How does a binder grip a surface where greasy side chains lie among charged ones? This site on a ferredoxin from Chitinivorax includes a helix bearing leucines beside an aspartate, an arginine and a glutamate. Covering leucine is generally favourable, but covering a charge strips away its water, a cost that a polar partner must repay.

The target sequence: MPSITFSSSTMPNEVTLEYVPDGSTTVLDLARLESLPIYWHCGLGTCGTCAARVTVLSGVERGMGNKERNVLIRFDKPAEVRPGDANWRLLCGYLLTGETLRVEW

The starting binder, a nanobody: QVQLQESGGGLVEAGGSLRLSCLGSGLVSRLNAMGWFRQAPGKEREFVASILLSTGFTNYADSVKGRFTISRDNAKNTVYLQMSSLKPEDTAVYYCAGRERRFGLVWGQGTQVTVSS

Co-folded model of the target and the binder:
């Protein structure tokens, strides 16, 4: 069962949530429905507020499209994907595709 | 399996109010959270509000805080979204979503809300 471990200084403990991939739900959708204290503003992939560090613990490291890269650069985040590292990603566009993830903010 | 059906959408004037309902059926005991998302034409889906079913804890998008209230009636397996002080920018298809613990999310088919100026 793929899972996402959410960690932040805004939470006393990490939260691990299992999920079933469906190709249309994002990490942000899951986190907001579960009422995690994740930062976001527009939810549309344009403002950069949903940026977080994502580590792929199991599964395929996905590349970054031009829209996501441009938003991250606009908000002074590294837009480089290094497999296995904690990379900055926009959670509002990060689809749940079956990887086991660690998400930090 | 869980099914969700939204109702209560419609046309309303700016400043008006509307109450959306989301009826859960099937294996509703698997749900640990329910919520509302919305999608305007040409835009990505955005979060509106959620409620944790075990605790009643609620959470809201900044754009709707103070205007929208999410609530639940566990006996009827129904979650409501009371919308007040509606604005034209609230115009969207509103989707109910449910989180099944140890499973995925389930989505309703949506209900249209149109706010005229």
């Amino acid at each position: 069962m793929p899972s996402i471990t959410f960690s932040s200084s805004t939470m006393p403990n990490e939260v691990t949530l299992e999920y079933v991939p469906d190709g249309s739900t994002t990490v942000l959708d899951l986190a907001r429905l579960e009422s995690l204290p994740i930062y976001w503003h527009c939810g549309l992939g344009t403002c950069g507020t949903c940026a977080a560090r994502v580590t792929v613990l199991s599964g395929v490291e996905r590349g970054m499209g031009n829209k996501e890269r441009n938003v991250l650069i606009r908000f002074d985040k590294p837009a480089e994907v290094r497999p296995g590292d904690a990379n900055w990603r926009l959670l509002c566009g990060y689809l749940l595709t079956g990887e086991t993830l660690r998400v930090e903010w | 399996q869980v099914q969700l059906q939204e109702s209560g959408g419609g046309l309303v004037e700016a400043g008006g109010s509307l109450r959306l309902s989301c009826l859960g059926s099937g294996l509703v005991s698997r749900l640990n959270a329910m919520g509302w998302f919305r999608q305007a034409p040409g835009k990505e889906r955005e979060f509106v509000a959620s409620i944790l079913l075990s605790t009643g804890f609620t959470n809201y998008a900044d754009s709707v805080k103070g205007r929208f209230t999410i609530s639940r009636d566990n006996a009827k397996n129904t979650v409501y979204l009371q919308m007040s002080s509606l604005k034209p920018e609230d115009t969207a298809v509103y989707y109910c979503a449910g989180r099944e613990r140890r499973f995925g999310l389930v989505w309703g088919q949506g209900t249209q809300v149109t706010v005229s100026s």

Nothing here has been measured; all structures and effects on binding are computed. Residues are numbered sequentially along each chain, without an antibody scheme, and CDR1 to CDR3 are the binder's variable loops. Each variant is compared with the baseline, the best design so far, and its swaps are dropped unless we say they are kept.

The binder's Leu105, in CDR3, rests against target Thr25 and Leu33. How does Leu105Val affect the thermodynamic favourability of binding?

Prediction: It goes up greatly, and Val105 enters the baseline. Valine keeps those contacts, while binder Trp107 now settles against target Asp29. The shorter side chain may let its neighbours sit closer to the helix.

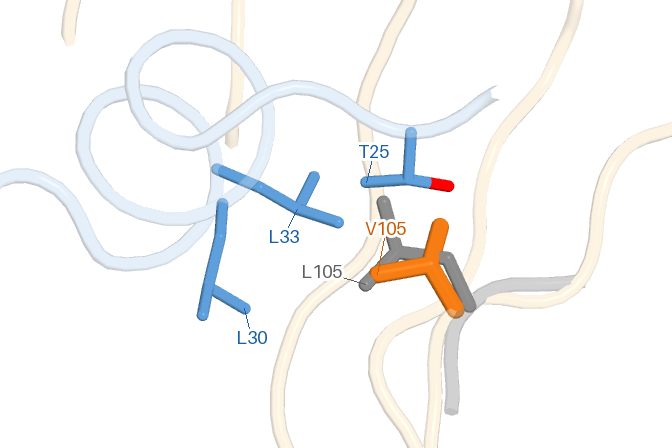
Leu105Val beside target Thr25, Leu30 and Leu33, with the old side chain gray, the new one orange and target residues blue. The close-ups each come from a single predicted structure, whose polar contacts are dashed; the discussion ignores those that don't recur across predictions.

In CDR3, Arg102 forms a salt bridge with target Glu18, and Phe103 grazes target Glu18, Tyr19 and Val20. Would the Arg102Tyr, Phe103Met variant be preferred over the baseline?

Prediction: No, they bind about equally. Tyr102 only brushes target Met1 and Glu18, Met103 stays as peripheral as the phenylalanine, and binder Phe47 leaves target Trp40. The lost salt bridge seems to be worth little.

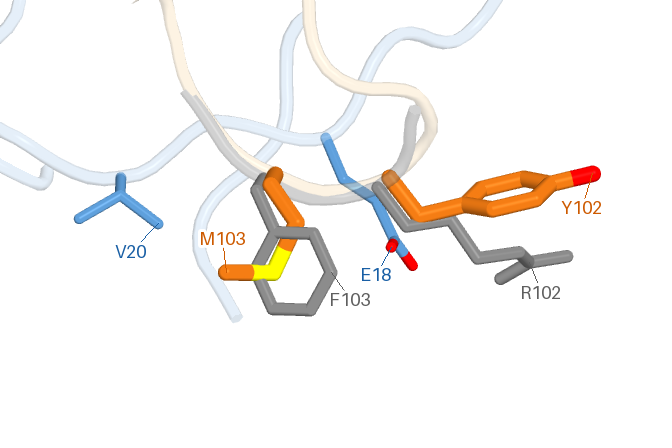
Arg102Tyr and Phe103Met near target Glu18 and Val20.

Arg101, also in CDR3, has no lasting contact with the target. What does Arg101Asp do to affinity?

Prediction: Nothing discernible. Aspartate finds no partner either, and binder Phe47 loses its contact with target Trp40. The charge reversal is probably tolerated because it lies outside the interface.

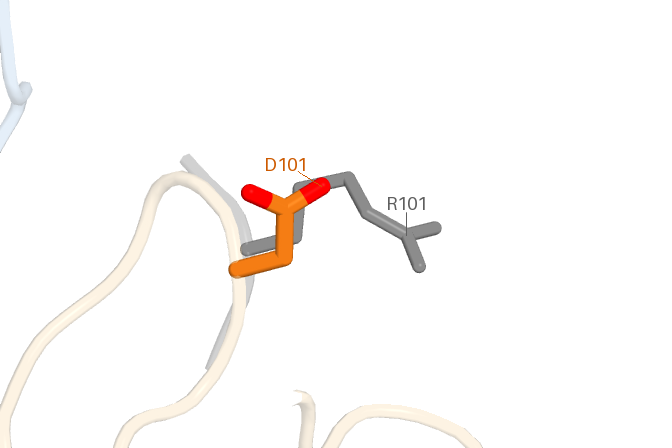
Arg101Asp, with no target residue near enough to draw.

Ala97, at the start of CDR3, lightly touches target Leu33. What is the net effect of Ala97Thr?

Prediction: A net loss in binding. Threonine touches Leu33 just as lightly, so the contacts do not explain the decline.

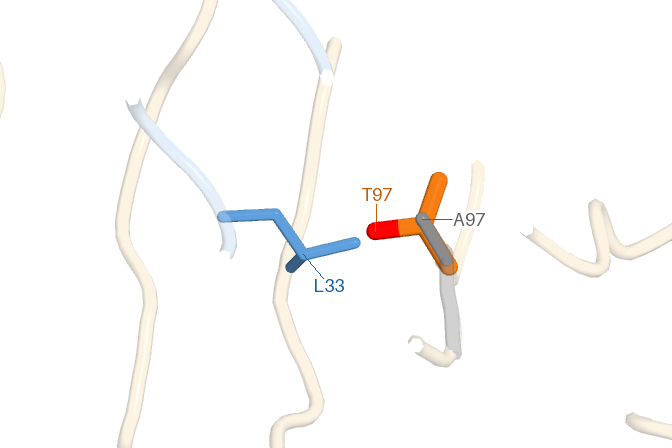
Ala97Thr beside target Leu33.

Ala33 in CDR1 lies against target Leu33. Arg99 in CDR3 stretches over target Leu30, Leu33 and Glu34, with a salt bridge to Glu34 and a hydrogen bond to the Glu18 backbone. A colleague asks whether Ala33Met with Arg99Met binds more strongly or more poorly than the baseline. What is your opinion?

Prediction: Far more poorly, and no reliable bound arrangement emerges. Methionine cannot replace arginine's polar bonds, and position 33 may be crowded, but we cannot divide the blame.

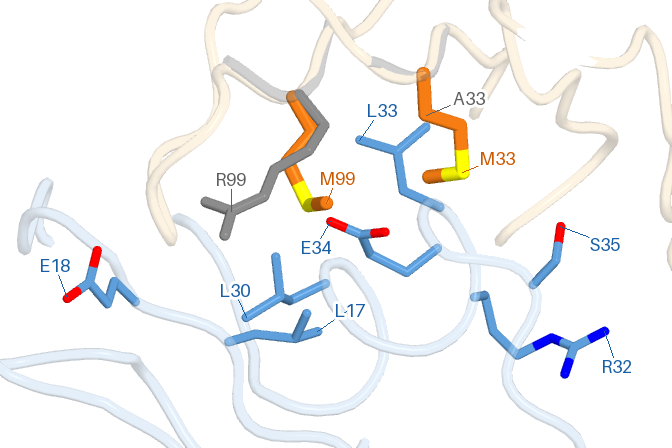
Ala33Met and Arg99Met laid onto the earlier design's pose, with target Glu18, Leu30, Leu33 and Glu34.

Consider binder Arg99 alone, with its links to target Glu18 and Glu34 and its cover of the helix leucines. Does Arg99Ile hurt or help binding?

Prediction: It hurts badly, leaving the binder's placement uncertain. Isoleucine suits leucine neighbours in principle, but it probably puts branched, greasy bulk where the target needs hydrogen-bond donors.

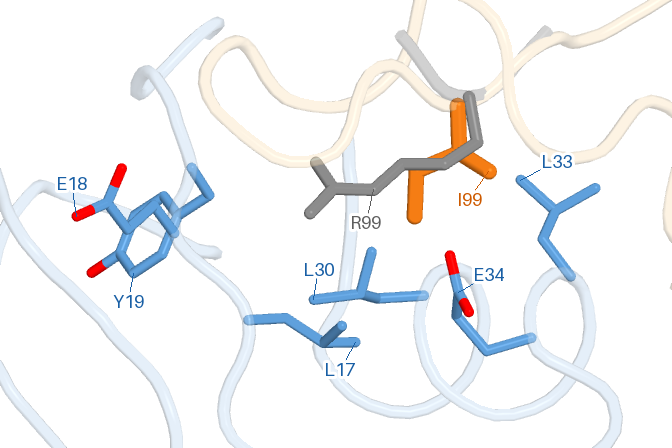
Arg99Ile among target Glu18, Leu30, Leu33 and Glu34.

Binder Ala33 meets target Leu33 with just a methyl group. How does Ala33Val affect the favourability of binding?

Prediction: It is essentially unaffected. Valine still meets Leu33, and binder Glu46 gains contact with target Trp40. However, binder Asn32 loses its hydrogen bond to target Glu34, and binder Ser50 loses its hold on the target's Arg32 backbone and Leu33. Gains and losses may cancel.

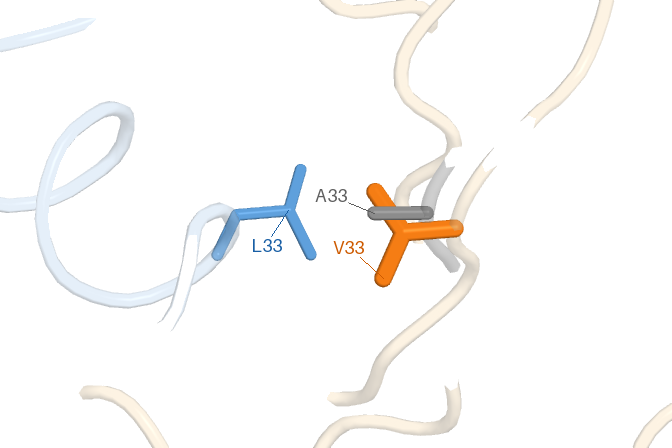
Ala33Val against target Leu33.

Binder Arg99 spans the gap from the target's Glu18 backbone to Glu34 on the helix. Would the Arg99Gly variant be preferred for engaging the target?

Prediction: No, the baseline binds better. Glycine scarcely reaches target Leu33 and Glu34. Binder Gly104 does gain a backbone-to-backbone hydrogen bond with target Glu18, and binder Val105 reaches target Leu30. The loop seems to compensate in part, which may be why glycine costs less than isoleucine.

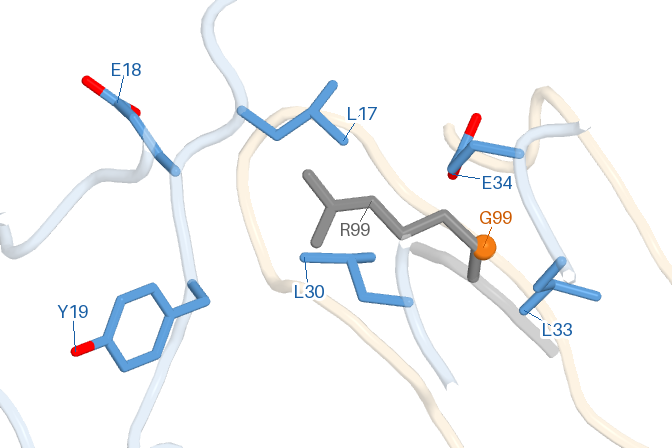
Arg99Gly with target Glu18, Leu30, Leu33 and Glu34.

Asn59 in CDR2 makes only glancing contact with target Arg32 and Ser35. How would you evaluate the effect of Asn59Asp on affinity?

Prediction: Affinity increases, and Asp59 joins the baseline. It forms a salt bridge with target Arg32. Since aspartate has nearly the shape of asparagine, the added negative charge is the likely cause.

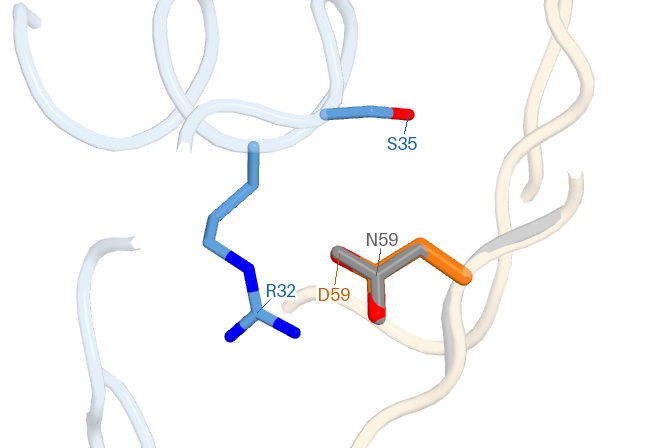
Asn59Asp near target Arg32 and Ser35.

Gly104 in CDR3 skims target Val20. What is the net effect on binding of Gly104Arg?

Prediction: No net effect. Arginine lies against Val20, but the added contact may only repay the cost of restraining a long, flexible side chain.

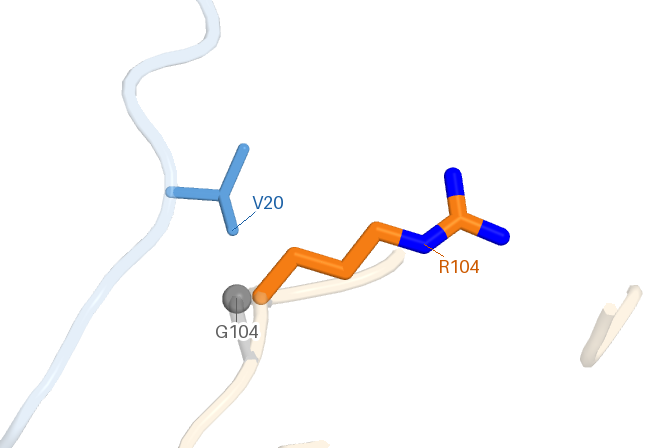
Gly104Arg beside target Val20.

Gly98 in CDR3 brushes target Leu33, while binder Arg99 holds target Glu18, Leu30, Leu33 and Glu34. Our colleague wonders how Gly98Asp with Arg99Leu compares with the baseline. What would you say?

Prediction: It binds much more poorly, with no trustworthy complex to inspect. Leucine lacks arginine's polar end, and aspartate brings negative charge toward an acidic patch. Either or both could be responsible.

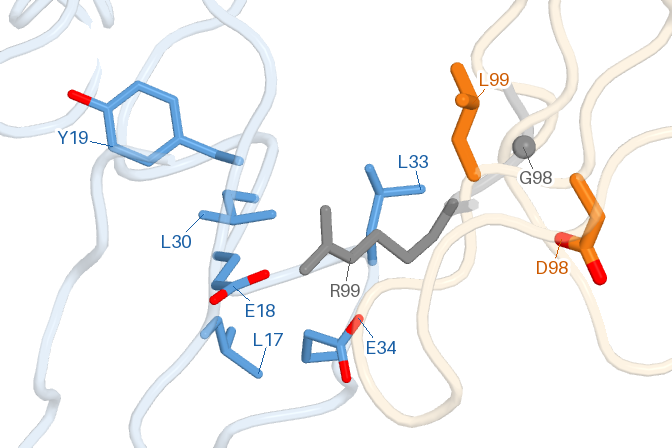
Gly98Asp and Arg99Leu with target Glu18, Leu30, Leu33 and Glu34.

Val28 in CDR1 makes no persistent target contact. Ser50 in CDR2 touches target Leu33 and hydrogen-bonds to target Ser35 and the Arg32 backbone. Does Val28Thr with Ser50Asn hurt or help?

Prediction: It helps binding, and both swaps are kept. Asn50 retains the Leu33 contact and the Ser35 bond, while its backbone partner shifts to target Leu33. Thr28 remains out of contact. A better hydrogen-bond fit at position 50 is plausible, though neither swap is tested alone.

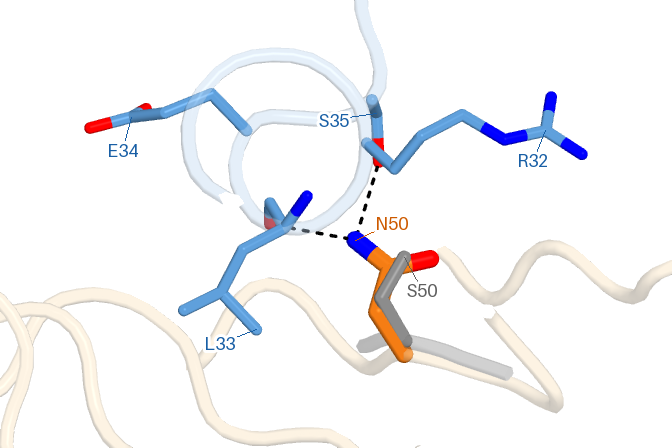
Ser50Asn beside target Arg32, Leu33, Glu34 and Ser35.

Ser54 in CDR2 has no regular target partner, and in this baseline binder Arg102 only grazes target Met1 and Glu18. How do Ser54Lys and Arg102Pro together affect the favourability of binding?

Prediction: It goes down. Lys54 finds no partner, while Pro102 rests on target Glu18. Binder Arg101 gains a salt bridge to target Glu34 and binder Phe103 meets target Val20, but binder Leu52 loses its contact with Glu34. Proline may strain the loop; the contacts alone give no clear explanation.

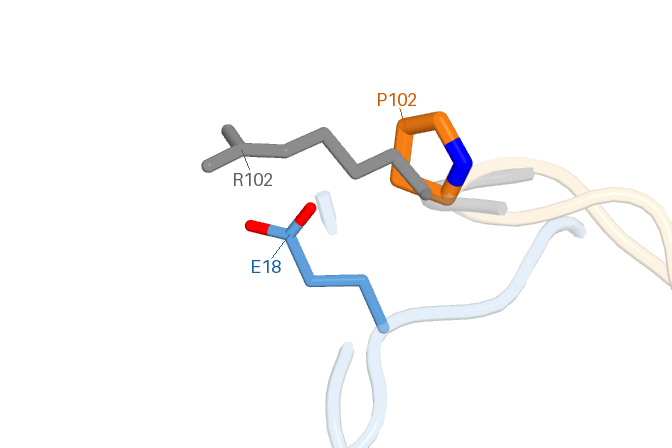
Arg102Pro next to target Glu18.

Binder Ala33 now only brushes target Leu33, and Phe57 in CDR2 covers target Ser35. Would the Ala33Ile, Phe57Val variant be preferred over the baseline?

Prediction: No, the baseline binds better. Ile33 presses on Leu33, but Val57 falls out of contact. Binder Asn32 loses its bond to target Glu34, binder Asn50 its packing against Leu33, and binder Glu44 trades its salt bridge with target Lys67 for contact with Cys92. Added bulk at one spot and a missing ring at another may shift the whole binder.

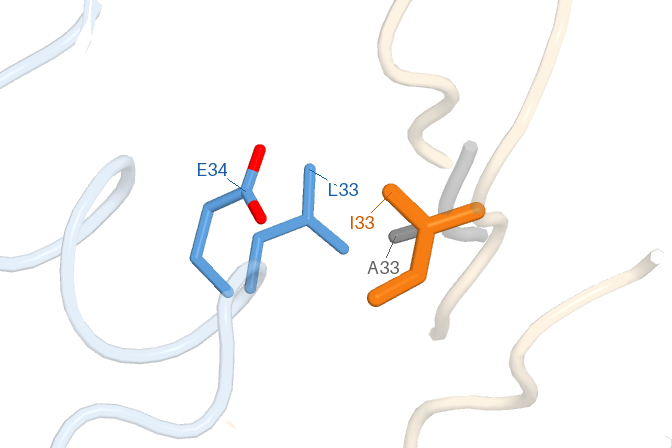
Ala33Ile near target Leu33 and Glu34.

Binder Arg99 still bonds to the target's Glu18 backbone and pairs with Glu34 across the leucines. What is the effect of Arg99His on affinity?

Prediction: Affinity decreases. Histidine keeps the backbone bond and the packing, even adding target Leu17, but offers Glu34 a hydrogen bond in place of a salt bridge. Binder Phe103 and Val105 gain contacts with target Val20 and Leu30, while binder Asn32 loses its bond to Glu34. Histidine is mostly neutral, so extra packing apparently cannot replace the charge.

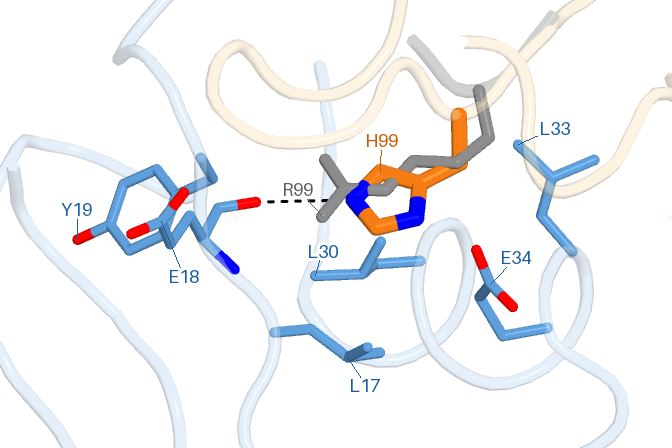
Arg99His among target Leu17, Glu18, Leu30, Leu33 and Glu34.

Start again from binder Arg99, paired with target Glu34 and bonded to the Glu18 backbone. What is the net effect of Arg99Glu?

Prediction: A large net loss in binding, with no dependable placement on the target. Glutamate probably repels Glu34, and its charged side chain cannot donate a hydrogen bond to the backbone.

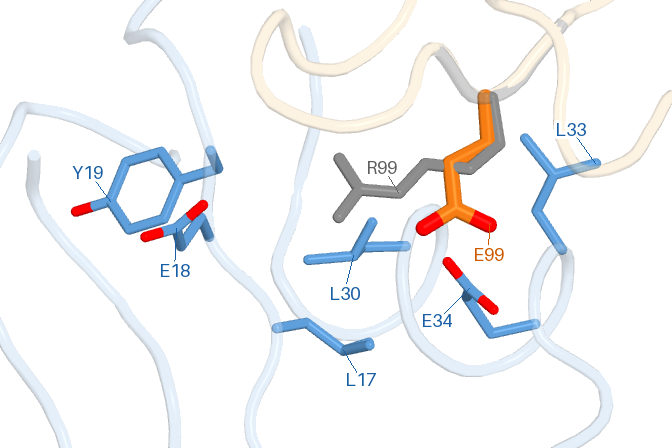
Arg99Glu laid onto the earlier design's pose, with target Glu18, Leu30, Leu33 and Glu34.

Binder Asn50 touches target Leu33 and hydrogen-bonds to its backbone and to Ser35, while binder Gly104 skims target Val20. Our colleague asks whether Asn50Gln with Gly104Phe changes binding. What do you think?

Prediction: Binding is far weaker, and no convincing complex forms. Glutamine may be too long for those hydrogen bonds, or phenylalanine may distort CDR3. Position 104 tolerates arginine, which casts some suspicion on Gln50 without settling the matter.

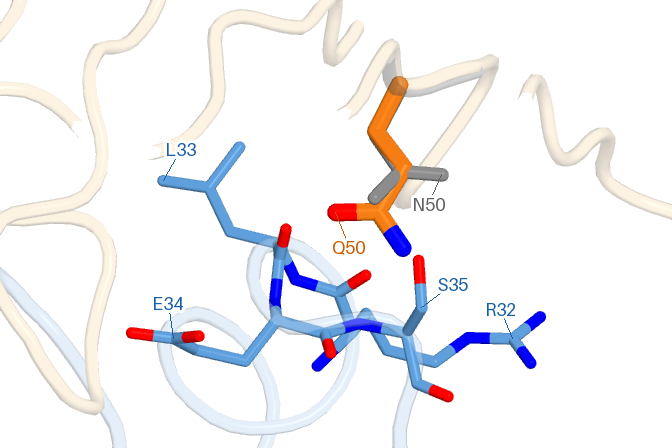
Asn50Gln laid onto the earlier design's pose, with target Arg32, Leu33, Glu34 and Ser35.

The best design overall carries Val28Thr, Ser50Asn, Asn59Asp and Leu105Val. It is predicted to bind far better than the starting nanobody, and its interface is modelled with confidence.

Its sequence: QVQLQESGGGLVEAGGSLRLSCLGSGLTSRLNAMGWFRQAPGKEREFVANILLSTGFTDYADSVKGRFTISRDNAKNTVYLQMSSLKPEDTAVYYCAGRERRFGVVWGQGTQVTVSS

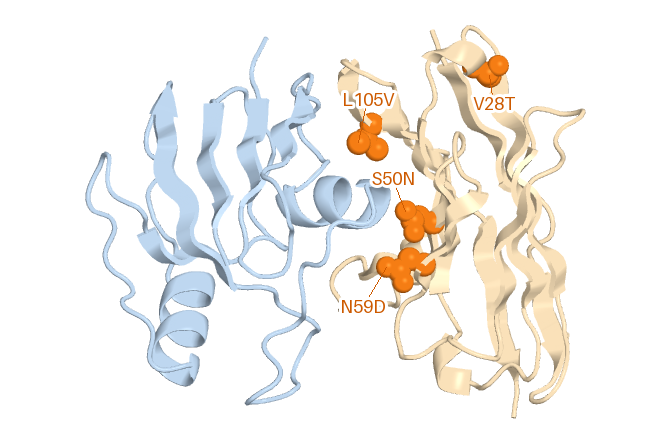
The final complex, with the target pale blue, the binder pale orange and the side chains that differ from the start as orange spheres.

So what does this target want? The predictions favour arginine at binder position 99, long enough to cover target Leu30 and Leu33, with a charged tip for Glu34 and a hydrogen bond to the Glu18 backbone. Around Leu33 they favour compact binder residues: valine at 105 and alanine at 97, with no benefit seen from enlarging Ala33.

At the end of the helix, they favour a short polar side chain at binder position 50, with asparagine in the best design, while binder Leu52 and Phe57 cover target Ser35 and binder Asn32 bonds to Glu34. Aspartate is preferred at binder position 59, although its salt bridge to target Arg32 is not a steady feature of the final model. The binder's framework completes the interface: Phe37, Arg45 and Trp107 gather around target Asp29, Phe47 lies on target Arg32, and Glu44 pairs with target Lys67.

Swaps at binder positions 101 to 104 bring no predicted gain, even when they add contacts. Proline at 102, glutamine at 50 and valine at 57 deserve caution, though each appears only alongside another swap. Above all, the predictions argue against replacing Arg99, especially with a bulky greasy residue or an acidic one.